# An antibody Fv against a SUF system NifU family protein

The target, a bacterial SUF system NifU family Fe-S cluster assembly protein: MPLDDLYREVIVDHYNSPRNFGKPEKWDIMVEGKNPVCGDEIAIYLTVKNDVVSECHFEGKGCSISIASASVMTESLIGKSLDEVRVILSDFHQLLRGEVCQRCEQYSDAIAFQGVTKFPVRVKCALLAWKTLEGAIPDGDTHQV

The starting antibody Fv: VH: DVQLQESGPSLVKPSQTLSLTCSVTGDSITSQGWSWIRKFPGNRLEYMGYVDDEGRTYYNPSLKSRISITRDTSKNQYYLDLNSVTTEDTATYYCANLPLEYWGQGTLVTVSA VL: DIVLTQSPATLSVTPGNSVSLSCRASQSIINDLHWYQQKSHESPRLLIKFASTRESGIPSRFSGSGSGTDFTLSINSVETEDFGMYFCQQSLEEPFTFGGGTKLEIK

Folding the sequences together gives this model.
């Protein structure tokens, strides 16, 4: 399947059937983000047990790309340590810069978002959830691969 | 509040370059992206292109290499240049922010000998 | 390019009645559909973004619905100030495209 077709198919799937959508009853970390370019808004909720993300939920209003990207992110992060989360967030940023991301095939449908690079205004939509969460994770080696 | 104002000539001769300026007030031009749109006689709207908050551009393939969008951050302005115009480029030209939430008032440009 | 087809081309209505305007996309645009109003001698005004989200300051008599290929703008109890042109616009895929418009006029 051509990358453009995969990208479109992933957006439709994750928008219509968003994974982990909705505000949970409990969380350890909550962060909100807004995309000034397209006006998207998103909230991300994490539950962390023994340094591992046990739950990841999101809510949002906005374009289909931001919603679908957040859905993919939640699937990519569950079961990961916070150190692994930092790597995943950095890898996705590399993918959307057009760089080769060897590990991105492991992150749910994230590889399909490479197709957003053809639409420069939409890169910020696709990054919204990932950058929002990056700002909320305690400082360390968040920018290392 | 963000305000946009188009300025430039109202009459351009065929084969010349149409050059328009959009002056932005109430926000920095680098805080978001900015668009050019035109409305032809008969109420047909065409998205022409944009410059994003990082200075990258997109141009509608229908305009091919005739279009250029640039900005001057020190003047808080961005610009449209449309080369080799014909009478088919007669339209009202609008500037707007990238998501098309705020529009200028529009300026009619007539291409005529 | 994604083609947006608006119908009807013209809609005549007596103030106080409710109307619905249609926009159909040539392929799925999911929810990336926006509605604009343009009155004579004015620039376009954003009414509804992302199919159903009303822009700040827009009266509650305007509402949007739909997803995929079929979208509707509804105006409950049309007021005299509502007459003019209405356009839909998609932002899923560049180039962004507009519908041909629906003219709302007094009957």
């Amino acid at each position: 399947m051509p990358l453009d077709d995969l990208y479109r198919e992933v957006i439709v799937d994750h928008y219509n059937s968003p994974r982990n959508f909705g505000k949970p009853e409990k969380w350890d970390i909550m962060v909100e983000g807004k995309n000034p370019v397209c006006g998207d808004e998103i909230a991300i909720y994490l539950t962390v047990k023994n340094d591992v993300v046990s739950e990841c939920h999101f809510e949002g209003k906005g374009c289909s790309i931001s919603i679908a990207s957040a859905s993919v992110m939640t699937e990519s992060l569950i079961g990961k340590s916070l150190d692994e989360v930092r790597v995943i967030l950095s890898d996705f940023h590399q993918l959307l810069r057009g760089e080769v991301c060897q590990r991105c095939e492991q992150y749910s449908d994230a590889i399909a978002f490479q197709g957003v690079t053809k639409f420069p205004v939409r890169v910020k939509c696709a990054l919204l959830a990932w950058k929002t969460l990056e700002g909320a994770i305690p400082d360390g080696d968040t920018h290392q691969v | 509040d963000v305000q946009l104002q188009e300025s430039g000539p109202s009459l351009v001769k065929p084969s010349q370059t149409l050059s328009l300026t959009c002056s932005v007030t109430g926000d920095s031009i680098t805080s978001q992206g900015w668009s050019w749109i035109r409305k032809f006689p008969g109420n047909r709207l065409e998205y022409m292109g944009y410059v994003d908050d990082e200075g990258r551009t997109y141009y509608n393939p229908s305009l091919k290499s005739r279009i250029s969008i640039t900005r001057d951050t020190s003047k808080n302005q961005y610009y449209l240049d449309l080369n080799s115009v014909t009478t088919e480029d007669t339209a009202t030209y609008y500037c707007a922010n990238l998501p098309l939430e705020y529009w200028g008032q529009g300026t009619l440009v007539t291409v005529s000998a | 390019d994604i083609v947006l087809t608006q119908s009807p081309a013209t809609l005549s209505v007596t103030p106080g009645n409710s109307v619905s305007l249609s926009c159909r996309a040539s392929q799925s645009i999911i929810n990336d559909l926006h509605w604009y109003q343009q009155k004579s001698h004015e620039s376009p005004r954003l009414l509804i973004k992302f199919a159903s989200t009303r822009e700040s300051g827009i009266p509650s008599r305007f509402s949007g619905s739909g997803s995929g290929t079929d979208f509707t703008l509804s105006i409950n109890s049309v007021e005299t100030e509502d007459f003019g042109m209405y356009f839909c616009q998609q932002s899923l895929e560049e180039p962004f495209t507009f519908g041909g418009g629906t003219k709302l006029e007094i009957k």

The site includes a helical face (Arg8, Ile11, Val12, Tyr15), a loop bearing Val37 and Cys38, the segment from Gly62 to Ile65, and the stretch from Phe119 to Lys124. Binder residues carry H: (heavy) or L: (light) and are numbered sequentially along each chain; unprefixed residues are the target's.

All structures and binding effects here are computed, and none has been tested experimentally. Each variant is made from the baseline, the best design so far, and compared with it.

## Around Cys38, Lys124 and Phe119

What does H:Pro99 to Leu do, where proline rests against Cys38? Predicted binding is about the same, so proline stays. Leucine also reaches Val37, but losses elsewhere, including the H:Glu54 salt bridge to Lys124, may offset that.

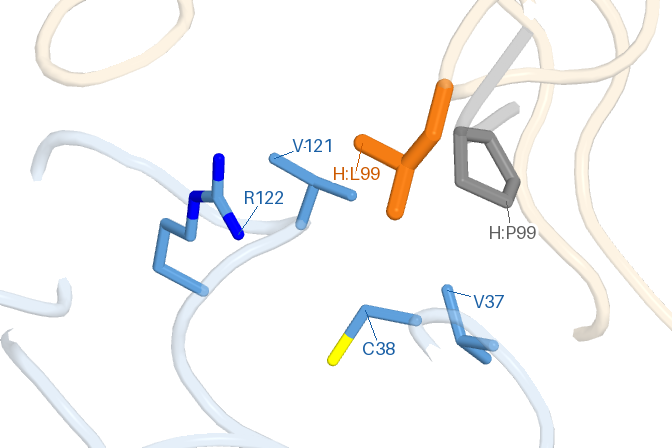
H:Pro99 to Leu near Val37, Cys38, Val121 and Arg122, with the old side chain gray, the new one orange and target residues blue. In every panel, a dashed line is a polar contact in that particular model; some don't hold up in repeat predictions, and the text doesn't count them.

How does H:Glu54 to Leu fare, replacing a salt-bridge partner of Lys124? Predicted binding is weaker, and glutamate stays. Leucine finds no stable contact, probably because it offers the lysine no opposite charge.

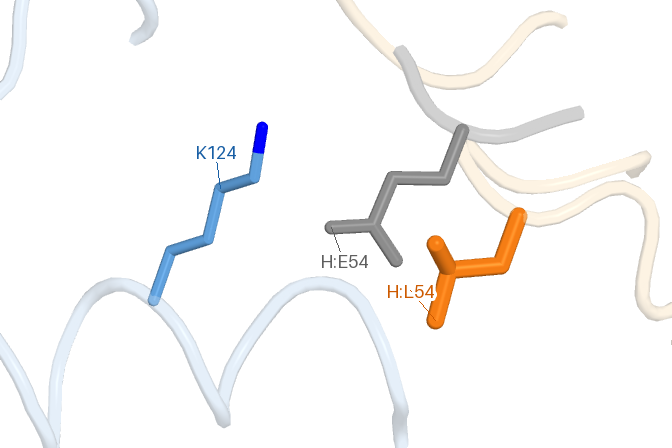
H:Glu54 to Leu beside Lys124.

What follows from L:Glu94 to Asp, shortening a side chain that lies against Phe119? Predicted affinity is higher, and this becomes the baseline. Aspartate only grazes Phe119, Pro120 and Val121, so its contacts leave the gain unexplained.

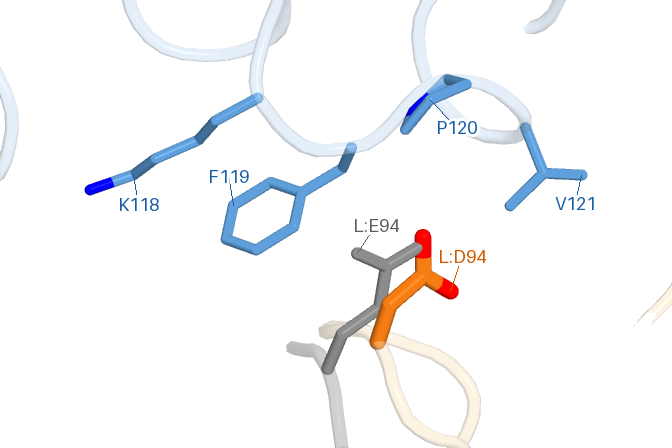
L:Glu94 to Asp near Lys118, Phe119, Pro120 and Val121.

What about H:Leu98 to Tyr, where leucine sits against Val37 and Val121? The mutation is predicted to improve binding and is carried forward. Tyrosine keeps both valines and adds Cys38, suggesting that its ring fills this nonpolar patch better. Elsewhere, H:Asp53 meets Val37 and L:Asp94 gains a salt bridge to Arg122, while L:Glu93 leaves Phe119.

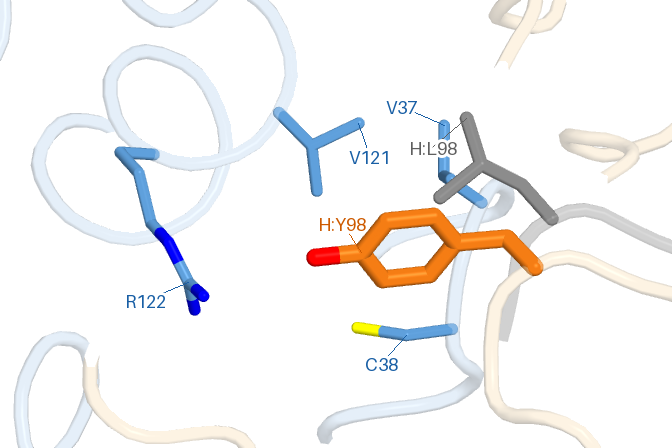
H:Leu98 to Tyr among Val37, Cys38, Val121 and Arg122.

## Around Gly62 and Tyr15

What happens with H:Asp52 to Tyr, L:Phe50 to Met, L:Leu92 to Pro and L:Asp94 to Glu together? In the baseline, L:Phe50 covers Gly62 and Cys63, L:Asp94 contacts Phe119 and Arg122, and the other two only skim the target. Predicted binding is far weaker, and the set is dropped. The complex cannot be modeled reliably, so no contact or single mutation can be blamed.

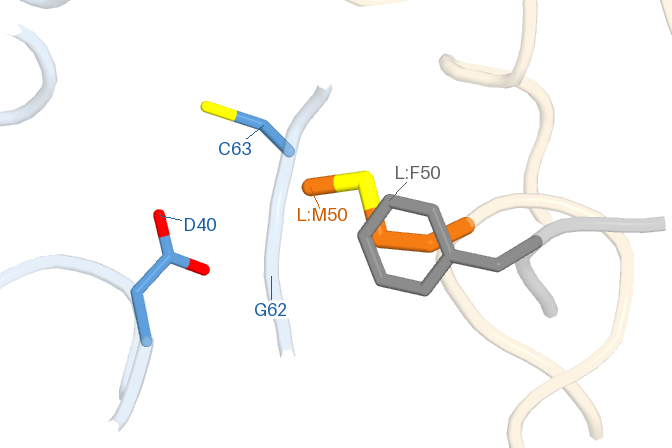
L:Phe50 to Met near Asp40, Gly62 and Cys63.

How does L:Asn31 to His fare, where asparagine touches and hydrogen-bonds to Tyr15? This variant is predicted to bind more tightly and becomes the baseline. Histidine retains Tyr15, lies against Ser64, and hydrogen-bonds to that serine and the Gly62 backbone. Its polar ring seems well sized to span them.

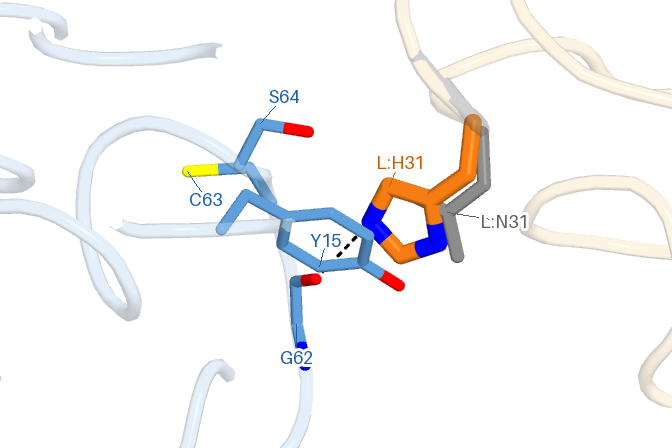
L:Asn31 to His among Tyr15, Gly62, Cys63 and Ser64.

What does L:Thr53 to Glu do at a position without stable target contact? Predicted affinity is essentially unchanged, and threonine stays. Glutamate merely brushes Lys61, apparently too loosely for the opposite charges to matter.

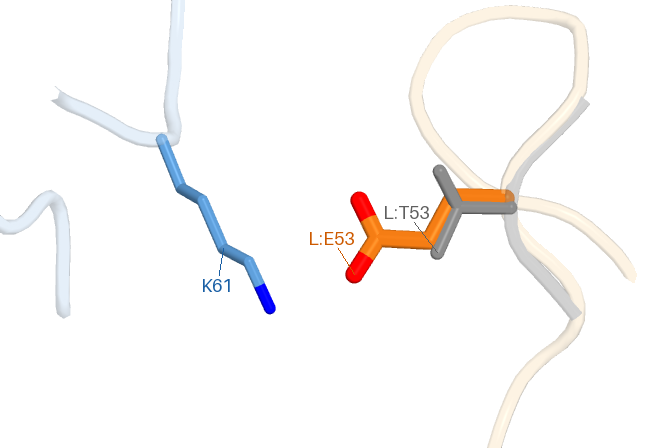
L:Thr53 to Glu near Lys61.

## Across both chains

What comes of H:Tyr98 to Gln, replacing the ring against Val37, Cys38 and Val121? Predicted binding is weaker, so tyrosine stays. Glutamine holds only Val37, and the L:Asp94 salt bridge to Arg122 disappears. A flexible polar chain probably covers this patch poorly.

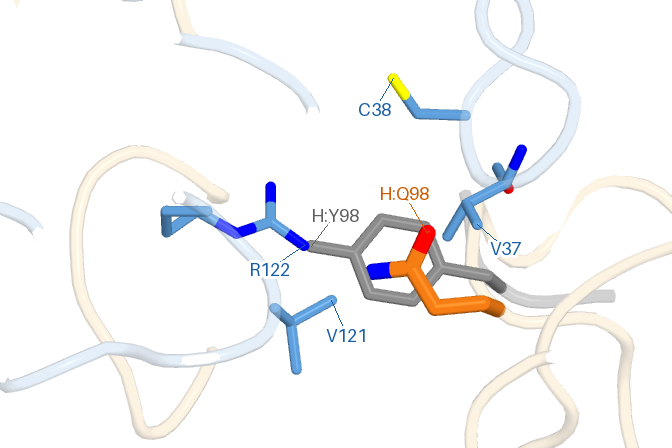
H:Tyr98 to Gln among Val37, Cys38, Val121 and Arg122.

How do H:Asp53 to Glu, H:Glu54 to Gln, L:Ser28 to Gly and L:Ser91 to His combine? Both original acids pair with Lys124, H:Asp53 also touches Pro36 and Val37, and the serine backbones hydrogen-bond to Arg8 and Arg122, respectively. Predicted affinity is far lower, and the baseline stands. H:Glu53 keeps Lys124 and L:His91 keeps Arg122, but H:Gln54 disengages, L:Gly28 only grazes Arg8, and H:Tyr50 loses its hydrogen bond to the Val121 backbone. These losses may add up.

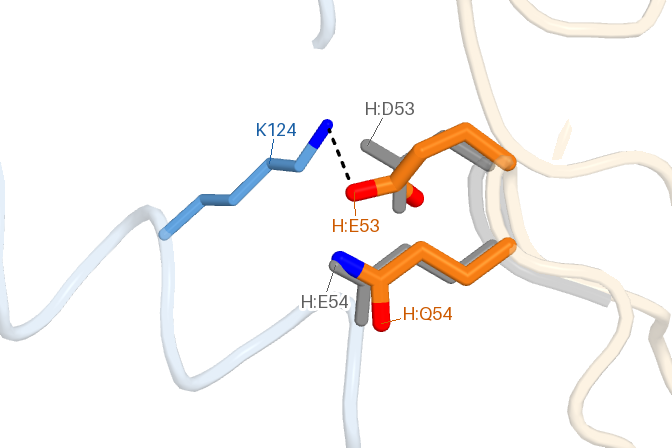
H:Asp53 to Glu and H:Glu54 to Gln near Lys124, with the old binder laid onto the new pose.

What about L:His31 to Thr, where histidine links Tyr15, Ser64 and Gly62? The mutation is predicted to impair binding, so histidine stays. Threonine retains only Tyr15, likely being too short to reach the others.

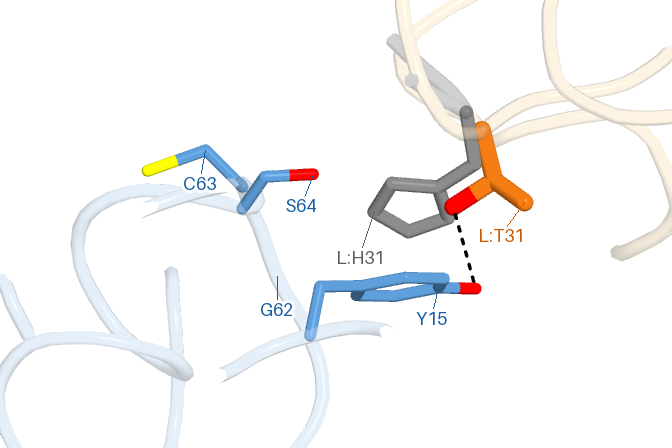
L:His31 to Thr among Tyr15, Gly62, Cys63 and Ser64.

What results from H:Glu54 to Asp, H:Tyr98 to Asn, L:His31 to Asn and L:Asp94 to Glu? The originals engage, in order, Lys124, the valine patch, Tyr15 with Gly62 and Ser64, and Phe119 with Arg122. The variant is predicted to bind far more weakly and is set aside. H:Asp54 preserves its salt bridge, but H:Asn98 scarcely reaches the valines, L:Asn31 keeps only Tyr15, and L:Glu94 only Phe119. Changing all three previously improved positions plausibly explains the drop.

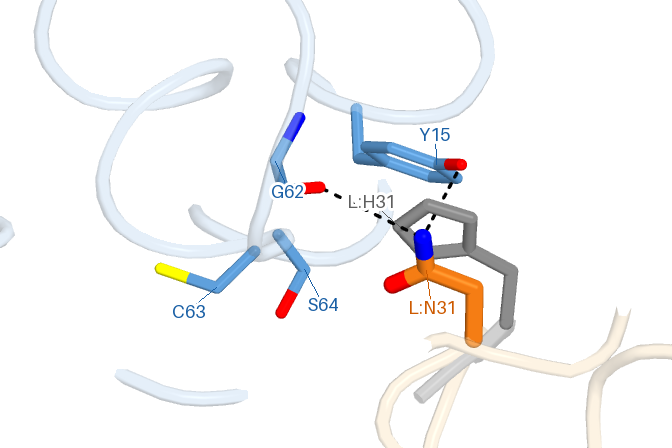
L:His31 to Asn among Tyr15, Gly62, Cys63 and Ser64.

How do H:Gly33 to Phe, H:Arg56 to Met, L:Ser28 to Glu and L:Asp94 to Leu fare together? The glycine skims Pro36 and Val37, the arginine touches Pro120 near the like-charged Lys124, the serine backbone bonds to Arg8, and the aspartate contacts Phe119 and Arg122. Predicted binding is weaker, and none is kept. H:Phe33 reaches Val37, Val121 and Lys124, and L:Glu28 meets Val12, but H:Met56 disengages. Salt bridges from L:Asp94 and H:Glu54 vanish, as do hydrogen bonds from L:Ser28 and H:Tyr50, perhaps outweighing the added packing.

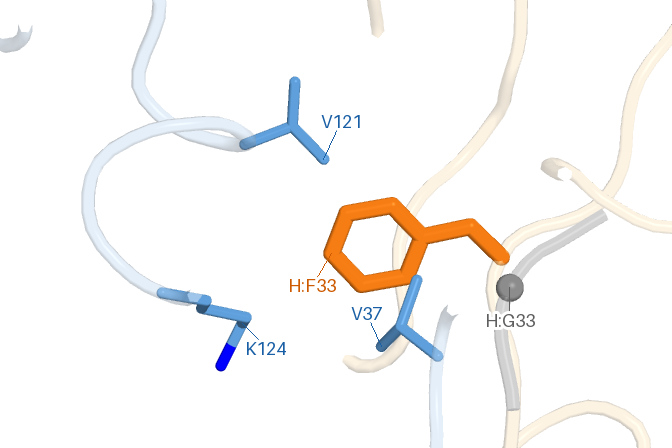
H:Gly33 to Phe near Val37, Val121 and Lys124.

## From Phe119 to Lys124

What does H:Asp52 to Gln do, where aspartate lies against Lys124? Predicted affinity is lower, so aspartate stays. Glutamine hydrogen-bonds to Lys124 and touches Val37 and Val121. Those contacts do not explain the loss, though removing negative charge near the lysine might.

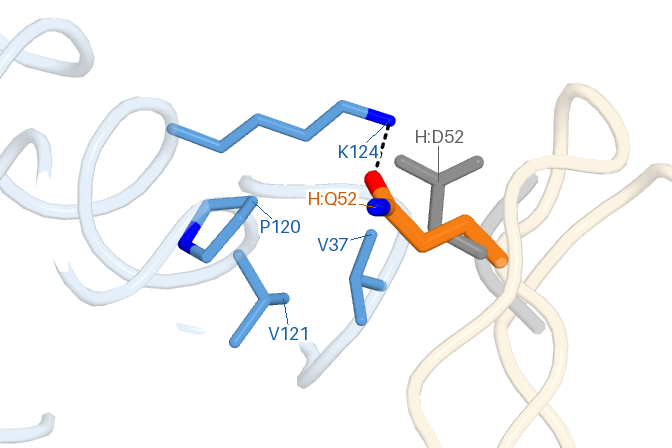
H:Asp52 to Gln near Val37, Pro120, Val121 and Lys124.

What follows from L:Asp94 to Tyr, where aspartate touches Phe119 and pairs with Arg122? The variant is predicted to bind more weakly and is dropped. Tyrosine lies against both but cannot form the salt bridge, and H:Tyr50 loses its hydrogen bond to Val121. A short acid seems to fit better here.

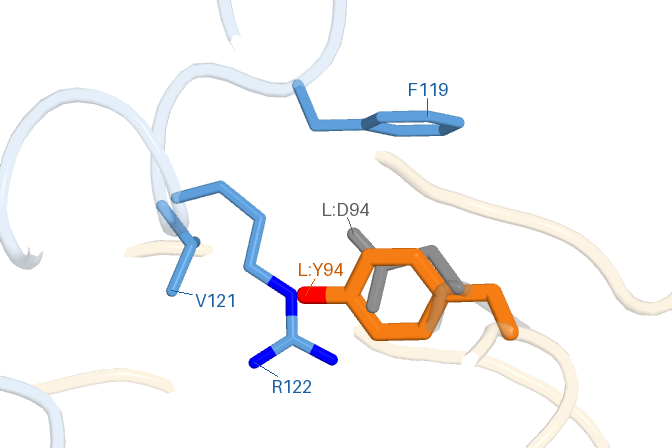
L:Asp94 to Tyr near Phe119, Val121 and Arg122.

## The third heavy loop and the light chain

What happens with H:Tyr98 to Phe, H:Pro99 to Thr, H:Glu101 to Phe and L:Asp32 to Leu? The tyrosine covers Val37, Cys38 and Val121, the proline touches Cys38, the glutamate grazes it, and the aspartate hydrogen-bonds to Ser64. Predicted binding is weaker, and the baseline holds. H:Phe98 and H:Thr99 keep their positions' contacts, H:Phe101 finds none, and L:Leu32 trades Ser64 for Cys63 and Ile65. The binder shifts, pulling H:Tyr50 off Val121. Losing the Ser64 hydrogen bonds may contribute, though that change is not isolated.

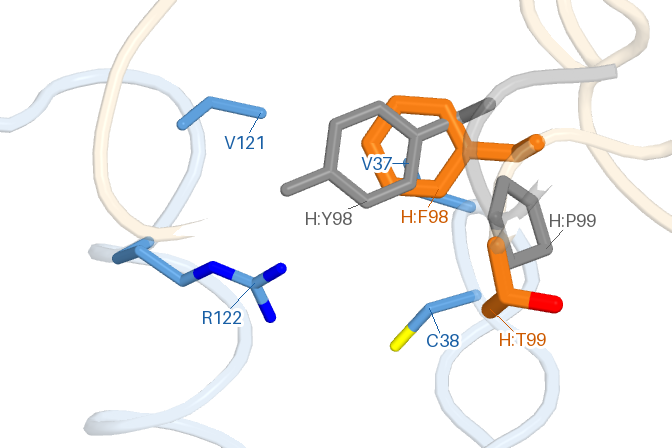
H:Tyr98 to Phe and H:Pro99 to Thr near Val37, Cys38, Val121 and Arg122.

How do H:Glu54 to Asp, L:Ile30 to Leu, L:Glu93 to Asp and L:Phe96 to Glu combine? The original glutamates pair with Lys124 and Arg8, respectively, the isoleucine nestles against Ile11, Val12, Tyr15 and Ser64, and the phenylalanine brushes Arg122. Predicted binding is stronger, and all four enter the baseline. H:Asp54 and L:Leu30 preserve the old contacts, while L:Asp93 gives up Arg8. Arg122 gains a salt bridge from L:Glu96 and a hydrogen bond from H:Tyr98; L:Gln27 meets Arg8 and L:Leu92 meets Ile65. Better pairing of Arg122 is a plausible cause, but no mutation can be credited alone.

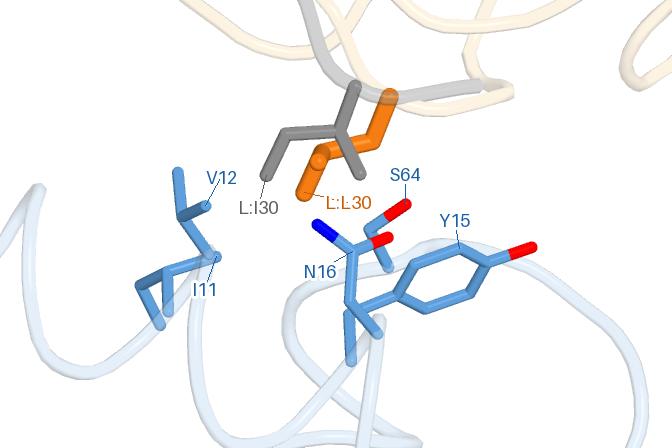
L:Ile30 to Leu among Ile11, Val12, Tyr15, Asn16 and Ser64.

What does H:Pro99 to Arg do, replacing the proline against Cys38? Predicted affinity is about level, so proline remains. Arginine touches Cys38 and Gly39 and hydrogen-bonds to the Pro36 and Val37 backbones. The cost of ordering its long side chain may cancel those gains.

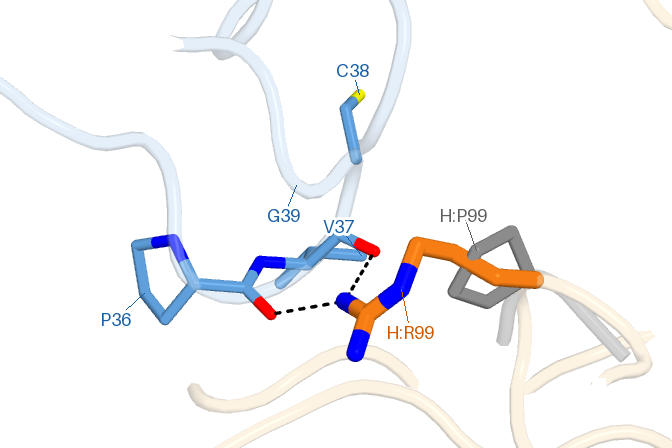
H:Pro99 to Arg beside Pro36, Val37, Cys38 and Gly39.

## The whole interface

The best design overall: VH: DVQLQESGPSLVKPSQTLSLTCSVTGDSITSQGWSWIRKFPGNRLEYMGYVDDDGRTYYNPSLKSRISITRDTSKNQYYLDLNSVTTEDTATYYCANYPLEYWGQGTLVTVSA VL: DIVLTQSPATLSVTPGNSVSLSCRASQSILHDLHWYQQKSHESPRLLIKFASTRESGIPSRFSGSGSGTDFTLSINSVETEDFGMYFCQQSLDDPETFGGGTKLEIK

It carries H:Asp54, H:Tyr98, L:Leu30, L:His31, L:Asp93, L:Asp94 and L:Glu96. Its interface is modeled with confidence, and its predicted binding is far stronger than the starting design's.

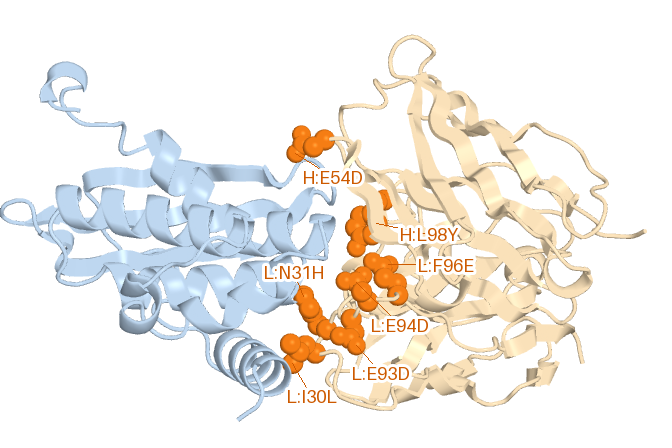
The final complex, with the target pale blue, the binder pale orange and side chains that differ from the start as orange spheres.

The predictions favor acids around the target's positive charges: positions H:52 to H:54 near Lys124, and L:Asp94 and L:Glu96 at Arg122, though L:Glu96 was tried only in combination. They favor tyrosine at H:98 over Val37, Cys38 and Val121, and histidine at L:31 spanning Tyr15, Gly62 and Ser64. The best design also keeps a branched nonpolar side chain at L:30 against the helix, L:Phe50 over Gly62 and Cys63, and hydrogen bonds from L:Asp32 to Ser64 and H:Tyr50 to Val121.

They disfavor neutral replacements at H:52 and H:54, nonaromatic polar residues at H:98, short side chains at L:31, and bulkier ones at L:94. Extra contacts from H:99 or L:53 bring no predicted gain.